# Mutations in a minibinder against ribosomal protein uL24

The binder covers a glutamate-rich surface of helices, strands and loops on large ribosomal subunit protein uL24 from *Haloquadratum walsbyi*. Every structure and binding outcome described here comes from computational prediction rather than measurement.

Target sequence: MSKQPRKQRTRTETAPLHERQRAVRATLSDELREEYGQRNVRVNAGDTVEVLRGDDAGHEAEVVTVDLTETVIHVEDVTIEKADGEEVPRPLDSSNLRVTELNLEDSKREARLEEGDEQ

Starting 91-residue binder: NPYEPLFWRIRKGKGGNAIFVHPYFKSEEEKELAERLALEFIEIMERLARENPGVPMDLRARVLKKNIRLVFRIDDKRLADILLRRLQAVQ

In silico complex, binder last:
């Protein structure tokens, strides 16, 4: 809008919203939904996920990387083989994953989940 | 105290009819202790079930990568609160 200083508007209005919008979320298992009273969660490295569809459907593995820029997740042992024989992680969309175990090493994450403040 | 190095968490589910218990472990030695502790928690629930034979109760146990997840379901909120207190009393 015309009255916003570009420097101040960008820092104030976009940074917090941009950071929230870049989070990658996935559905919780039925057990975790019952335990924490929410349907989904921001995925962290170290979480365990089940792949719900695609060539790797049924695979359950630990999250290795959450790529916020590309909005994809890499998990253990889900790879594609390149023409030279090199295996690289297959990028996974969070809509195709279900979190079955949470990494609670971060005490701030744990506290937010226990209090119902995890968004 | 054979359980001294272990951490565990006990929490009631948001609906009030389930209790979640997580003994944690960082090594195979701790895992064996956590399994024994899990059995102690299960015995507490089984005693409550024997005391209240008409109340539906269910337990599920799963060994996970870093912990054991126990889920105790009791279709009676008052008994769930009693179970929670008995589980929390384990030292």
């Amino acid at each position: 809008m015309s009255k916003q200083p570009r420097k101040q508007r960008t820092r104030t209005e976009t940074a917090p919203l941009h950071e929230r919008q870049r989070a990658v979320r996935a559905t919780l298992s039925d057990e975790l939904r019952e335990e924490y009273g929410q349907r989904n969660v921001r995925v962290n490295a170290g979480d365990t996920v089940e792949v719900l569809r695609g060539d790797d459907a049924g695979h359950e593995a630990e999250v290795v990387t959450v790529d916020l820029t590309e909005t994809v997740i890499h998990v253990e042992d889900v790879t594609i083989e390149k023409a030279d024989g090199e295996e690289v992680p297959r990028p996974l969309d969070s809509s195709n994953l279900r979190v079955t175990e949470l990494n609670l090493e971060d005490s701030k994450r744990e506290a937010r989940l226990e209090e119902g403040d995890e968004q | 105290n054979p359980y001294e190095p272990l951490f565990w968490r006990i929490r009631k589910g948001k609906g009030g009819n389930a209790i979640f218990v997580h003994p944690y472990f960082k090594s195979e030695e701790e895992k064996e202790l956590a399994e024994r502790l899990a059995l102690e928690f299960i015995e507490i629930m089984e005693r409550l079930a024997r005391e209240n034979p008409g109340v539906p109760m269910d337990l599920r146990a799963r060994v996970l990568k870093k912990n054991i997840r126990l889920v105790f379901r009791i279709d009676d909120k008052r008994l769930a609160d009693i179970l929670l207190r008995r589980l929390q009393a384990v030292q």

All mutations are in the binder. Each variant is compared with the parent sequence, the best design up to that point, and mutations carry forward only where stated.

## W8F/L64Y/R73K

Binder Leu64 rests against target Glu101, Arg73 forms a salt bridge with target Glu34, and Trp8 makes no lasting contact. The variant is computed to be unfavorable. No reliable binding geometry emerges, so the cause remains unresolved.

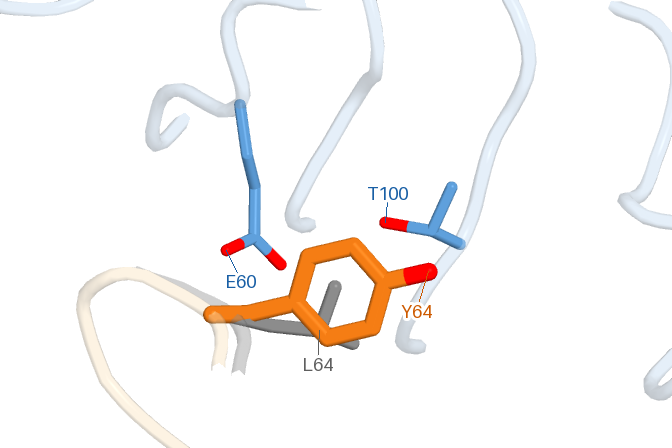
L64Y with target Glu60 and Thr100 (blue), old side chain gray and new orange, with the parent overlaid on the new pose. Dashes in these pictures mark polar contacts in a single prediction; the description keeps to bonds found in a majority of the models.

## F20K/N67Q

Binder Phe20 lies across target Glu34 and Glu35, while Asn67 grazes target Glu101. Replacing both is computed to be unfavorable. The binder's placement becomes uncertain, possibly because lysine lacks the ring's broad packing surface.

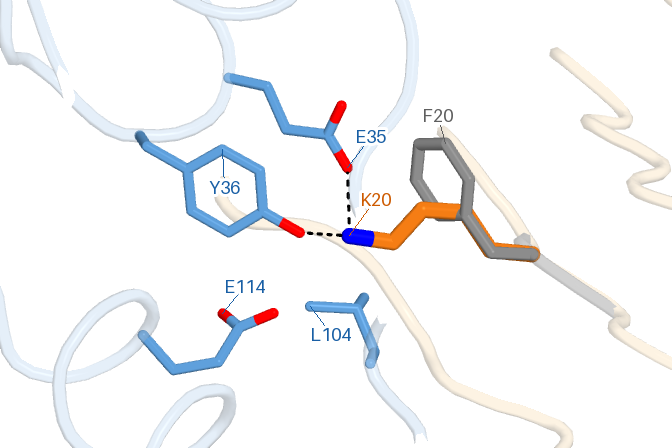
F20K, overlaid, with target Glu35, Tyr36, Leu104 and Glu114.

## F7R/K66H/A89E

Of these binder residues, only loop Lys66 engages the target, pairing with its Glu105. The combination is computed to be strongly favorable and becomes the parent sequence. His66 packs against target Glu105, Arg7 brushes target Ser107, and Glu89 stays clear. Elsewhere, binder Tyr24 reaches target Leu104 and binder Arg60 pairs with target Glu31. Such gains may outweigh lost bridges to target Glu60 and Glu76, but no single mutation can be credited.

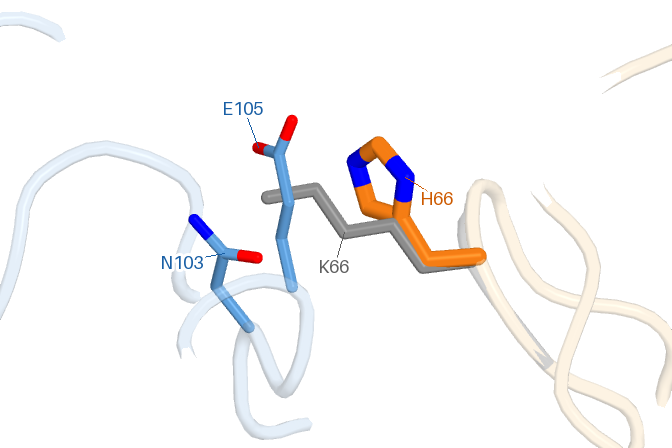
K66H, overlaid, with target Asn103 and Glu105.

## R60E/R73K/D81E

Binder Arg60 and Arg73 both pair with target Glu31, Arg73 also with target Glu34; Asp81 is outside the interface. These mutations are computed to be unfavorable. The binder shifts, and its Lys73 retains only the Glu34 bridge. Its new Glu60 approaches that same carboxylate, suggesting repulsion.

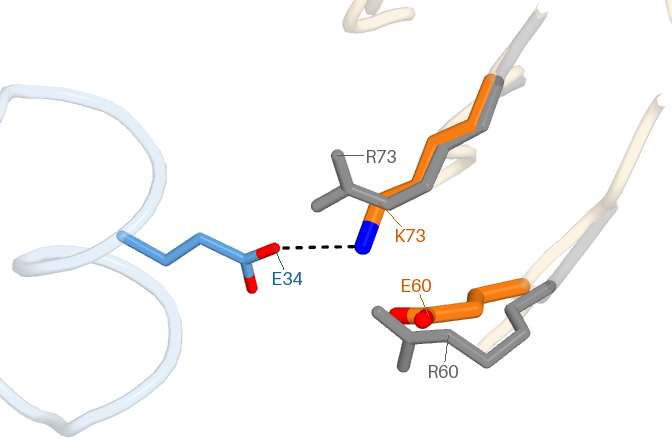
R73K and R60E, overlaid, with target Glu34.

## F20Y/Y24N/V71N

Binder Phe20 covers target Glu31, Glu34 and Glu35, Tyr24 meets target Leu104 and Glu110, and Val71 touches target Glu31. The result is computed to be strongly unfavorable. No dependable pose remains, perhaps because these packing side chains all become more polar together.

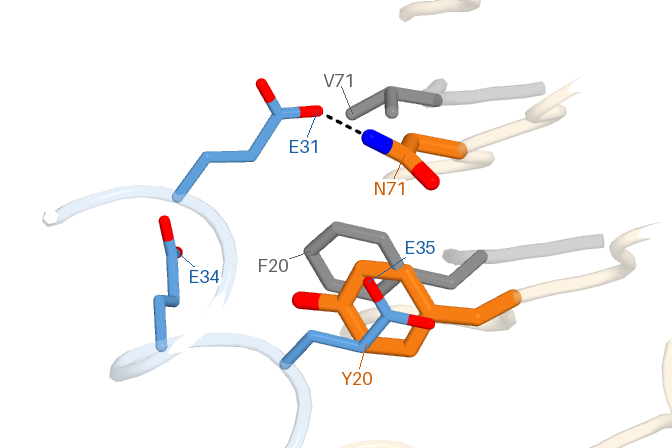
F20Y and V71N with target Glu31, Glu34 and Glu35.

## R11Q/L48F/M57S

Binder Arg11 leans on target Tyr36, whereas Leu48 and Met57 lack stable target partners. This set is computed to be unfavorable. Gln11 only skims target Glu35, and binder Arg9 loses its bridge to target Glu110. Shorter, neutral glutamine probably suits this acidic patch less well.

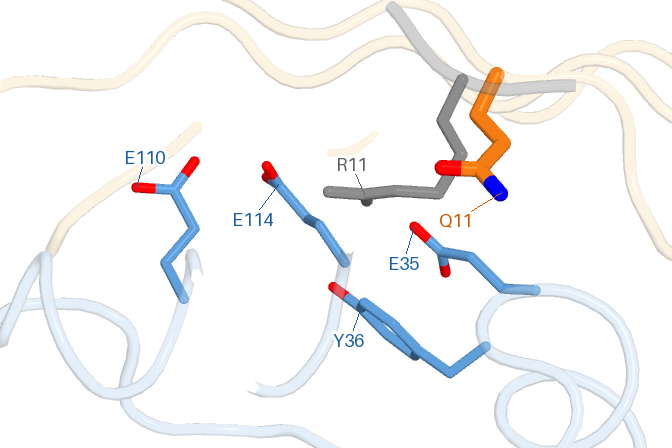
R11Q with target Glu35, Tyr36, Glu110 and Glu114.

## N67E/I68V/I74V

Binder Asn67 lightly contacts target Leu104, and neither strand isoleucine engages the target. Computed to be favorable, this variant becomes the parent sequence. Glu67 packs against target Glu101 despite their like charges, while the valines remain uninvolved. The pose shifts, giving binder Arg9 and Lys14 hydrogen bonds to the target backbone at Leu104 and Glu35, respectively, which may explain the gain.

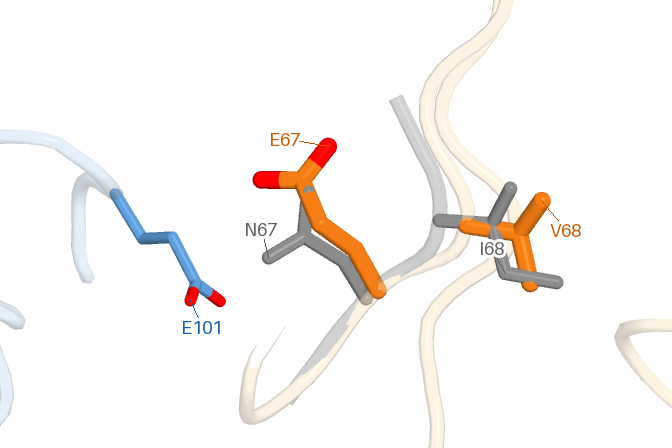
N67E and I68V, overlaid, with target Glu101.

## K12R/H66R

Binder His66 hydrogen-bonds to target Glu62 and, through backbone, Glu101; Lys12 has no regular target partner. The pair is computed to be slightly unfavorable. Arg66 forms a salt bridge with Glu62, but binder Arg9 loses its hydrogen bond to target Leu104, possibly offsetting the added attraction.

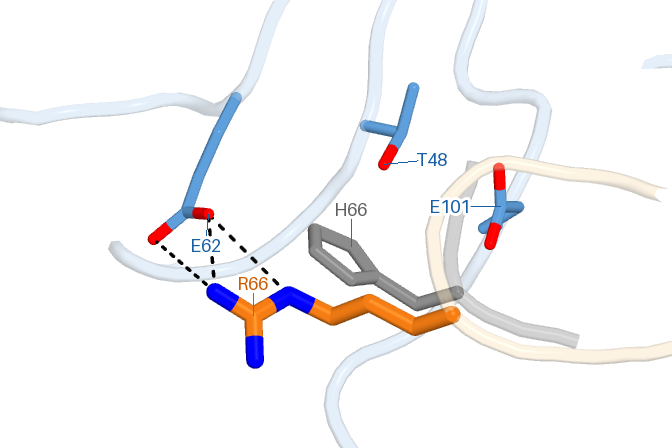
H66R with target Thr48, Glu62 and Glu101.

## F20Y/V71N

Binder Phe20 sits on target Glu34 and Glu35, and Val71 just reaches target Glu31. Even with binder Tyr24 intact, these mutations are computed to be strongly unfavorable. Tyr20 packs only against Glu35, Asn71 grazes Glu34, and binder Arg11 loses its bridge to target Glu114. Added polarity may unsettle the sheet's fit, though either mutation could be responsible.

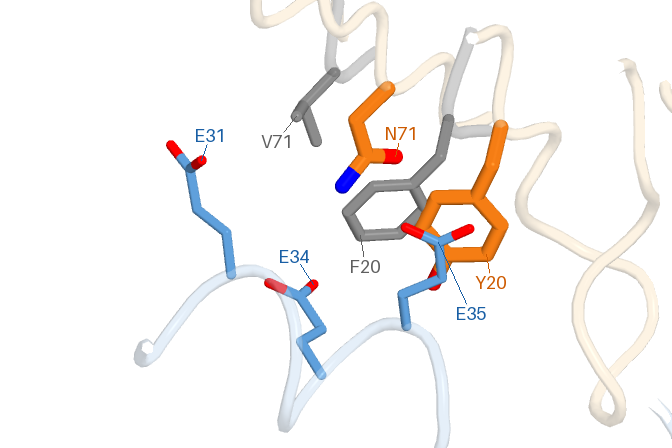
F20Y and V71N with target Glu31, Glu34 and Glu35.

## R7F/E67N/R69E

Binder Arg69 bridges to target Glu31 and contacts target Leu32 and Thr100. Glu67 adjoins target Glu101, and Arg7 is unengaged. The change is computed to be roughly neutral. Asn67 hydrogen-bonds to Glu101, while Glu69 sits against Glu31, so relief of one repulsion may balance the creation of another.

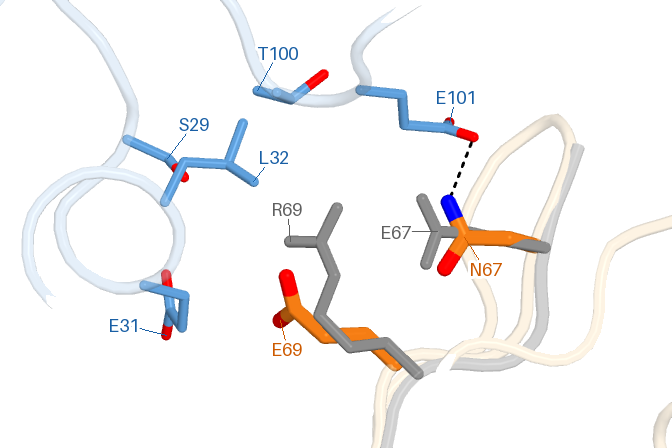
R69E and E67N with target Ser29, Glu31, Leu32, Thr100 and Glu101.

## E4K/L64E

Binder Leu64 contacts target Glu101, while Glu4 lies outside the interface. This variant is computed to be strongly unfavorable. Glu64 keeps the contact but brings like charges together, and binder Arg9 and Arg11 lose hydrogen bonds to the target backbone. Repulsion at a formerly nonpolar side chain is a plausible cause.

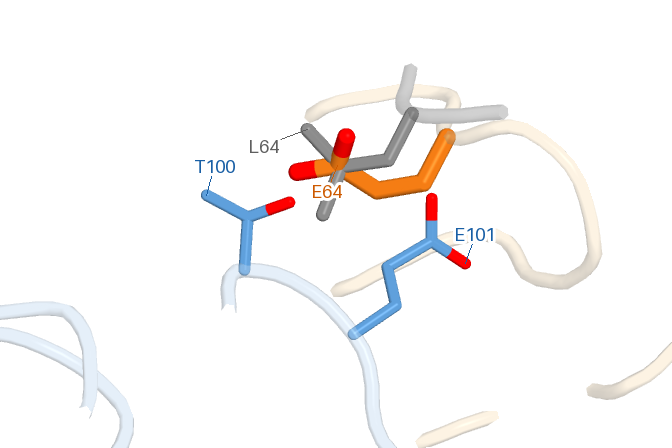
L64E with target Thr100 and Glu101.

## Y24F/V71Y

Binder Tyr24 and Val71 make marginal contact with target Leu104 and Glu31, respectively. Mutating them is computed to be strongly unfavorable. Phe24 disengages, Tyr71 presses on target Glu34, and binder Arg9 and Arg11 again lose their bonds to the target backbone. The rigid ring at 71 may displace the sheet, although the missing hydroxyl at 24 could also matter.

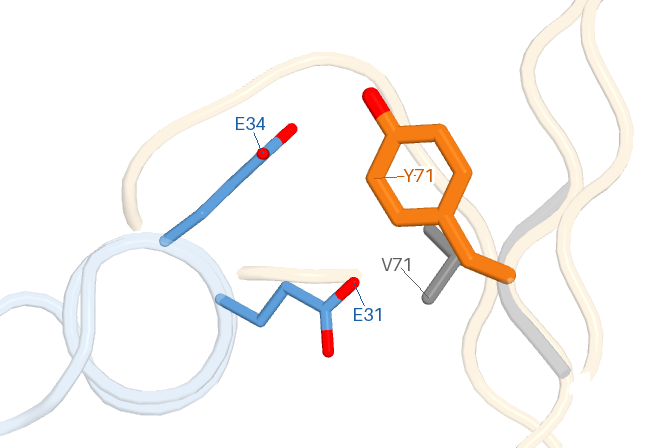
V71Y with target Glu31 and Glu34.

## W8Y/R11K/H22Y

Binder Arg11 bridges target Glu35 and Glu114, bonds to the Glu35 backbone and lies against target Tyr36. His22 hydrogen-bonds to Glu35, and Trp8 has no persistent contact. Together the mutations are computed to be strongly unfavorable. The binder cannot be placed reliably; lysine may fail to reproduce arginine's branched hydrogen bonding, or tyrosine may crowd position 22.

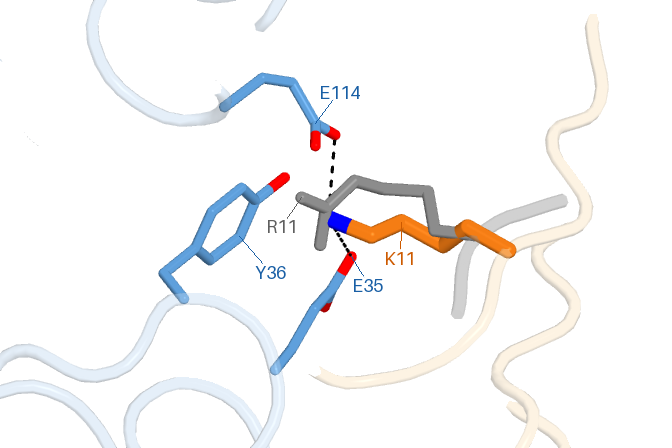
R11K with target Glu35, Tyr36 and Glu114.

## N1P/K65L

Binder Lys65 touches target Thr48 and makes a backbone hydrogen bond with target Glu101; Asn1 is uninvolved. The variant is computed to be slightly favorable and becomes the parent sequence. Leu65 preserves these contacts and adds target Ala61, while Pro1 remains unengaged. Leucine plausibly suits the methyl groups of threonine and alanine.

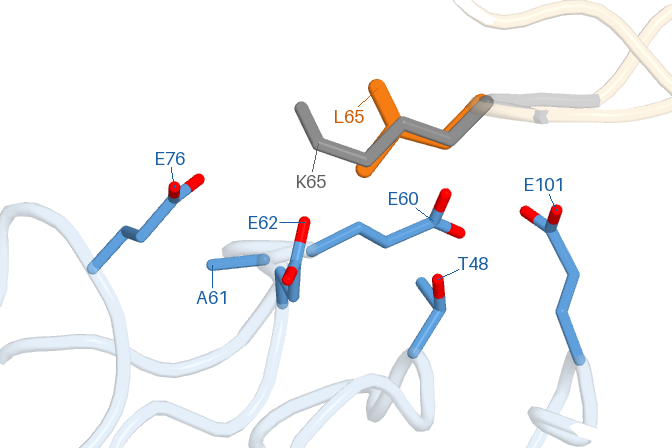
K65L with target Thr48, Glu60, Ala61, Glu62, Glu76 and Glu101.

## G15Y/H66K/V71R

Binder Gly15 and Val71 skim target Glu34 and Glu31, respectively, and His66 bonds to target Glu62 and Glu101. The net effect is computed to be negligible. Tyr15 covers target Glu34 and Gly37, Lys66 pairs with Glu62, and Arg71 with Glu34. Losses elsewhere, including binder Lys26's bridge to target Glu105, may cancel these gains.

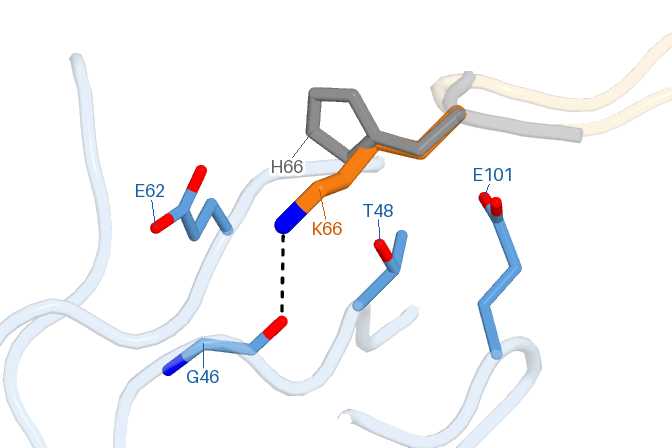
H66K with target Gly46, Thr48, Glu62 and Glu101.

## R60T/I82E

Neither Arg60 nor Ile82 of this parent sequence holds a stable target contact. Their replacement is computed to be essentially neutral. Thr60 scarcely reaches target Glu31 and Glu82 stays clear, consistent with both positions being peripheral in this pose.

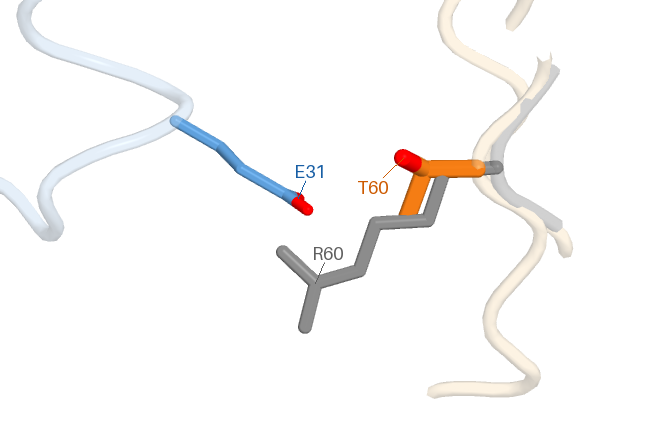
R60T with target Glu31.

## The resulting design

The best design is the N1P/K65L variant, which also carries F7R/K66H/A89E and N67E/I68V/I74V. Relative to the start it is computed to be strongly favorable, with a confidently predicted interface.

Final sequence: PPYEPLRWRIRKGKGGNAIFVHPYFKSEEEKELAERLALEFIEIMERLARENPGVPMDLRARVLLHEVRLVFRVDDKRLADILLRRLQEVQ

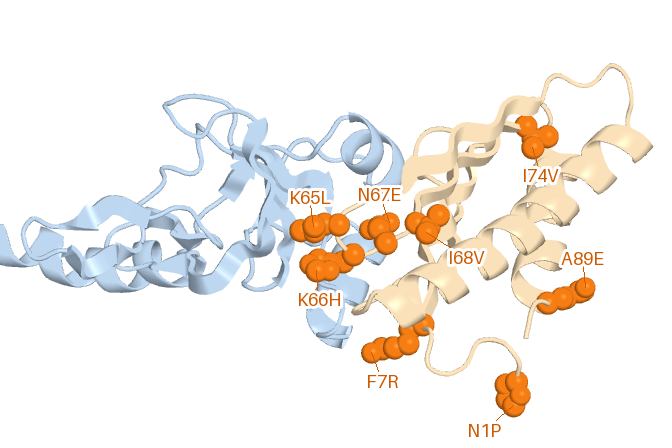
The final complex, target pale blue and binder pale orange, with side chains that differ from the start as orange spheres.

## What the predictions favor

The predictions favor a sheet that presents arginines to the target's acidic helices. Binder Arg9 and Arg11 together engage target Glu35, Tyr36, Glu110 and Glu114, while binder Arg62, Arg69 and Arg73 pair with target Glu31 or Glu34. Binder Phe20 supplies a nonpolar ring and His22 a hydrogen bond at target Glu35. In the binder's loop, leucines are favored at 64 and 65, against target Glu101, Thr48 and Ala61, with a hydrogen-bond donor such as histidine at 66 facing target Glu62.

Because mutations come in groups, the changes to avoid are inferred: replacing binder Arg11 or Phe20, introducing glutamate at 60 or 64, and placing asparagine or tyrosine at 71, where valine and arginine appear acceptable. Charge alone is an incomplete guide, since the models tolerate glutamate at binder position 67 or 69, and extra salt bridges do not reliably improve predicted binding.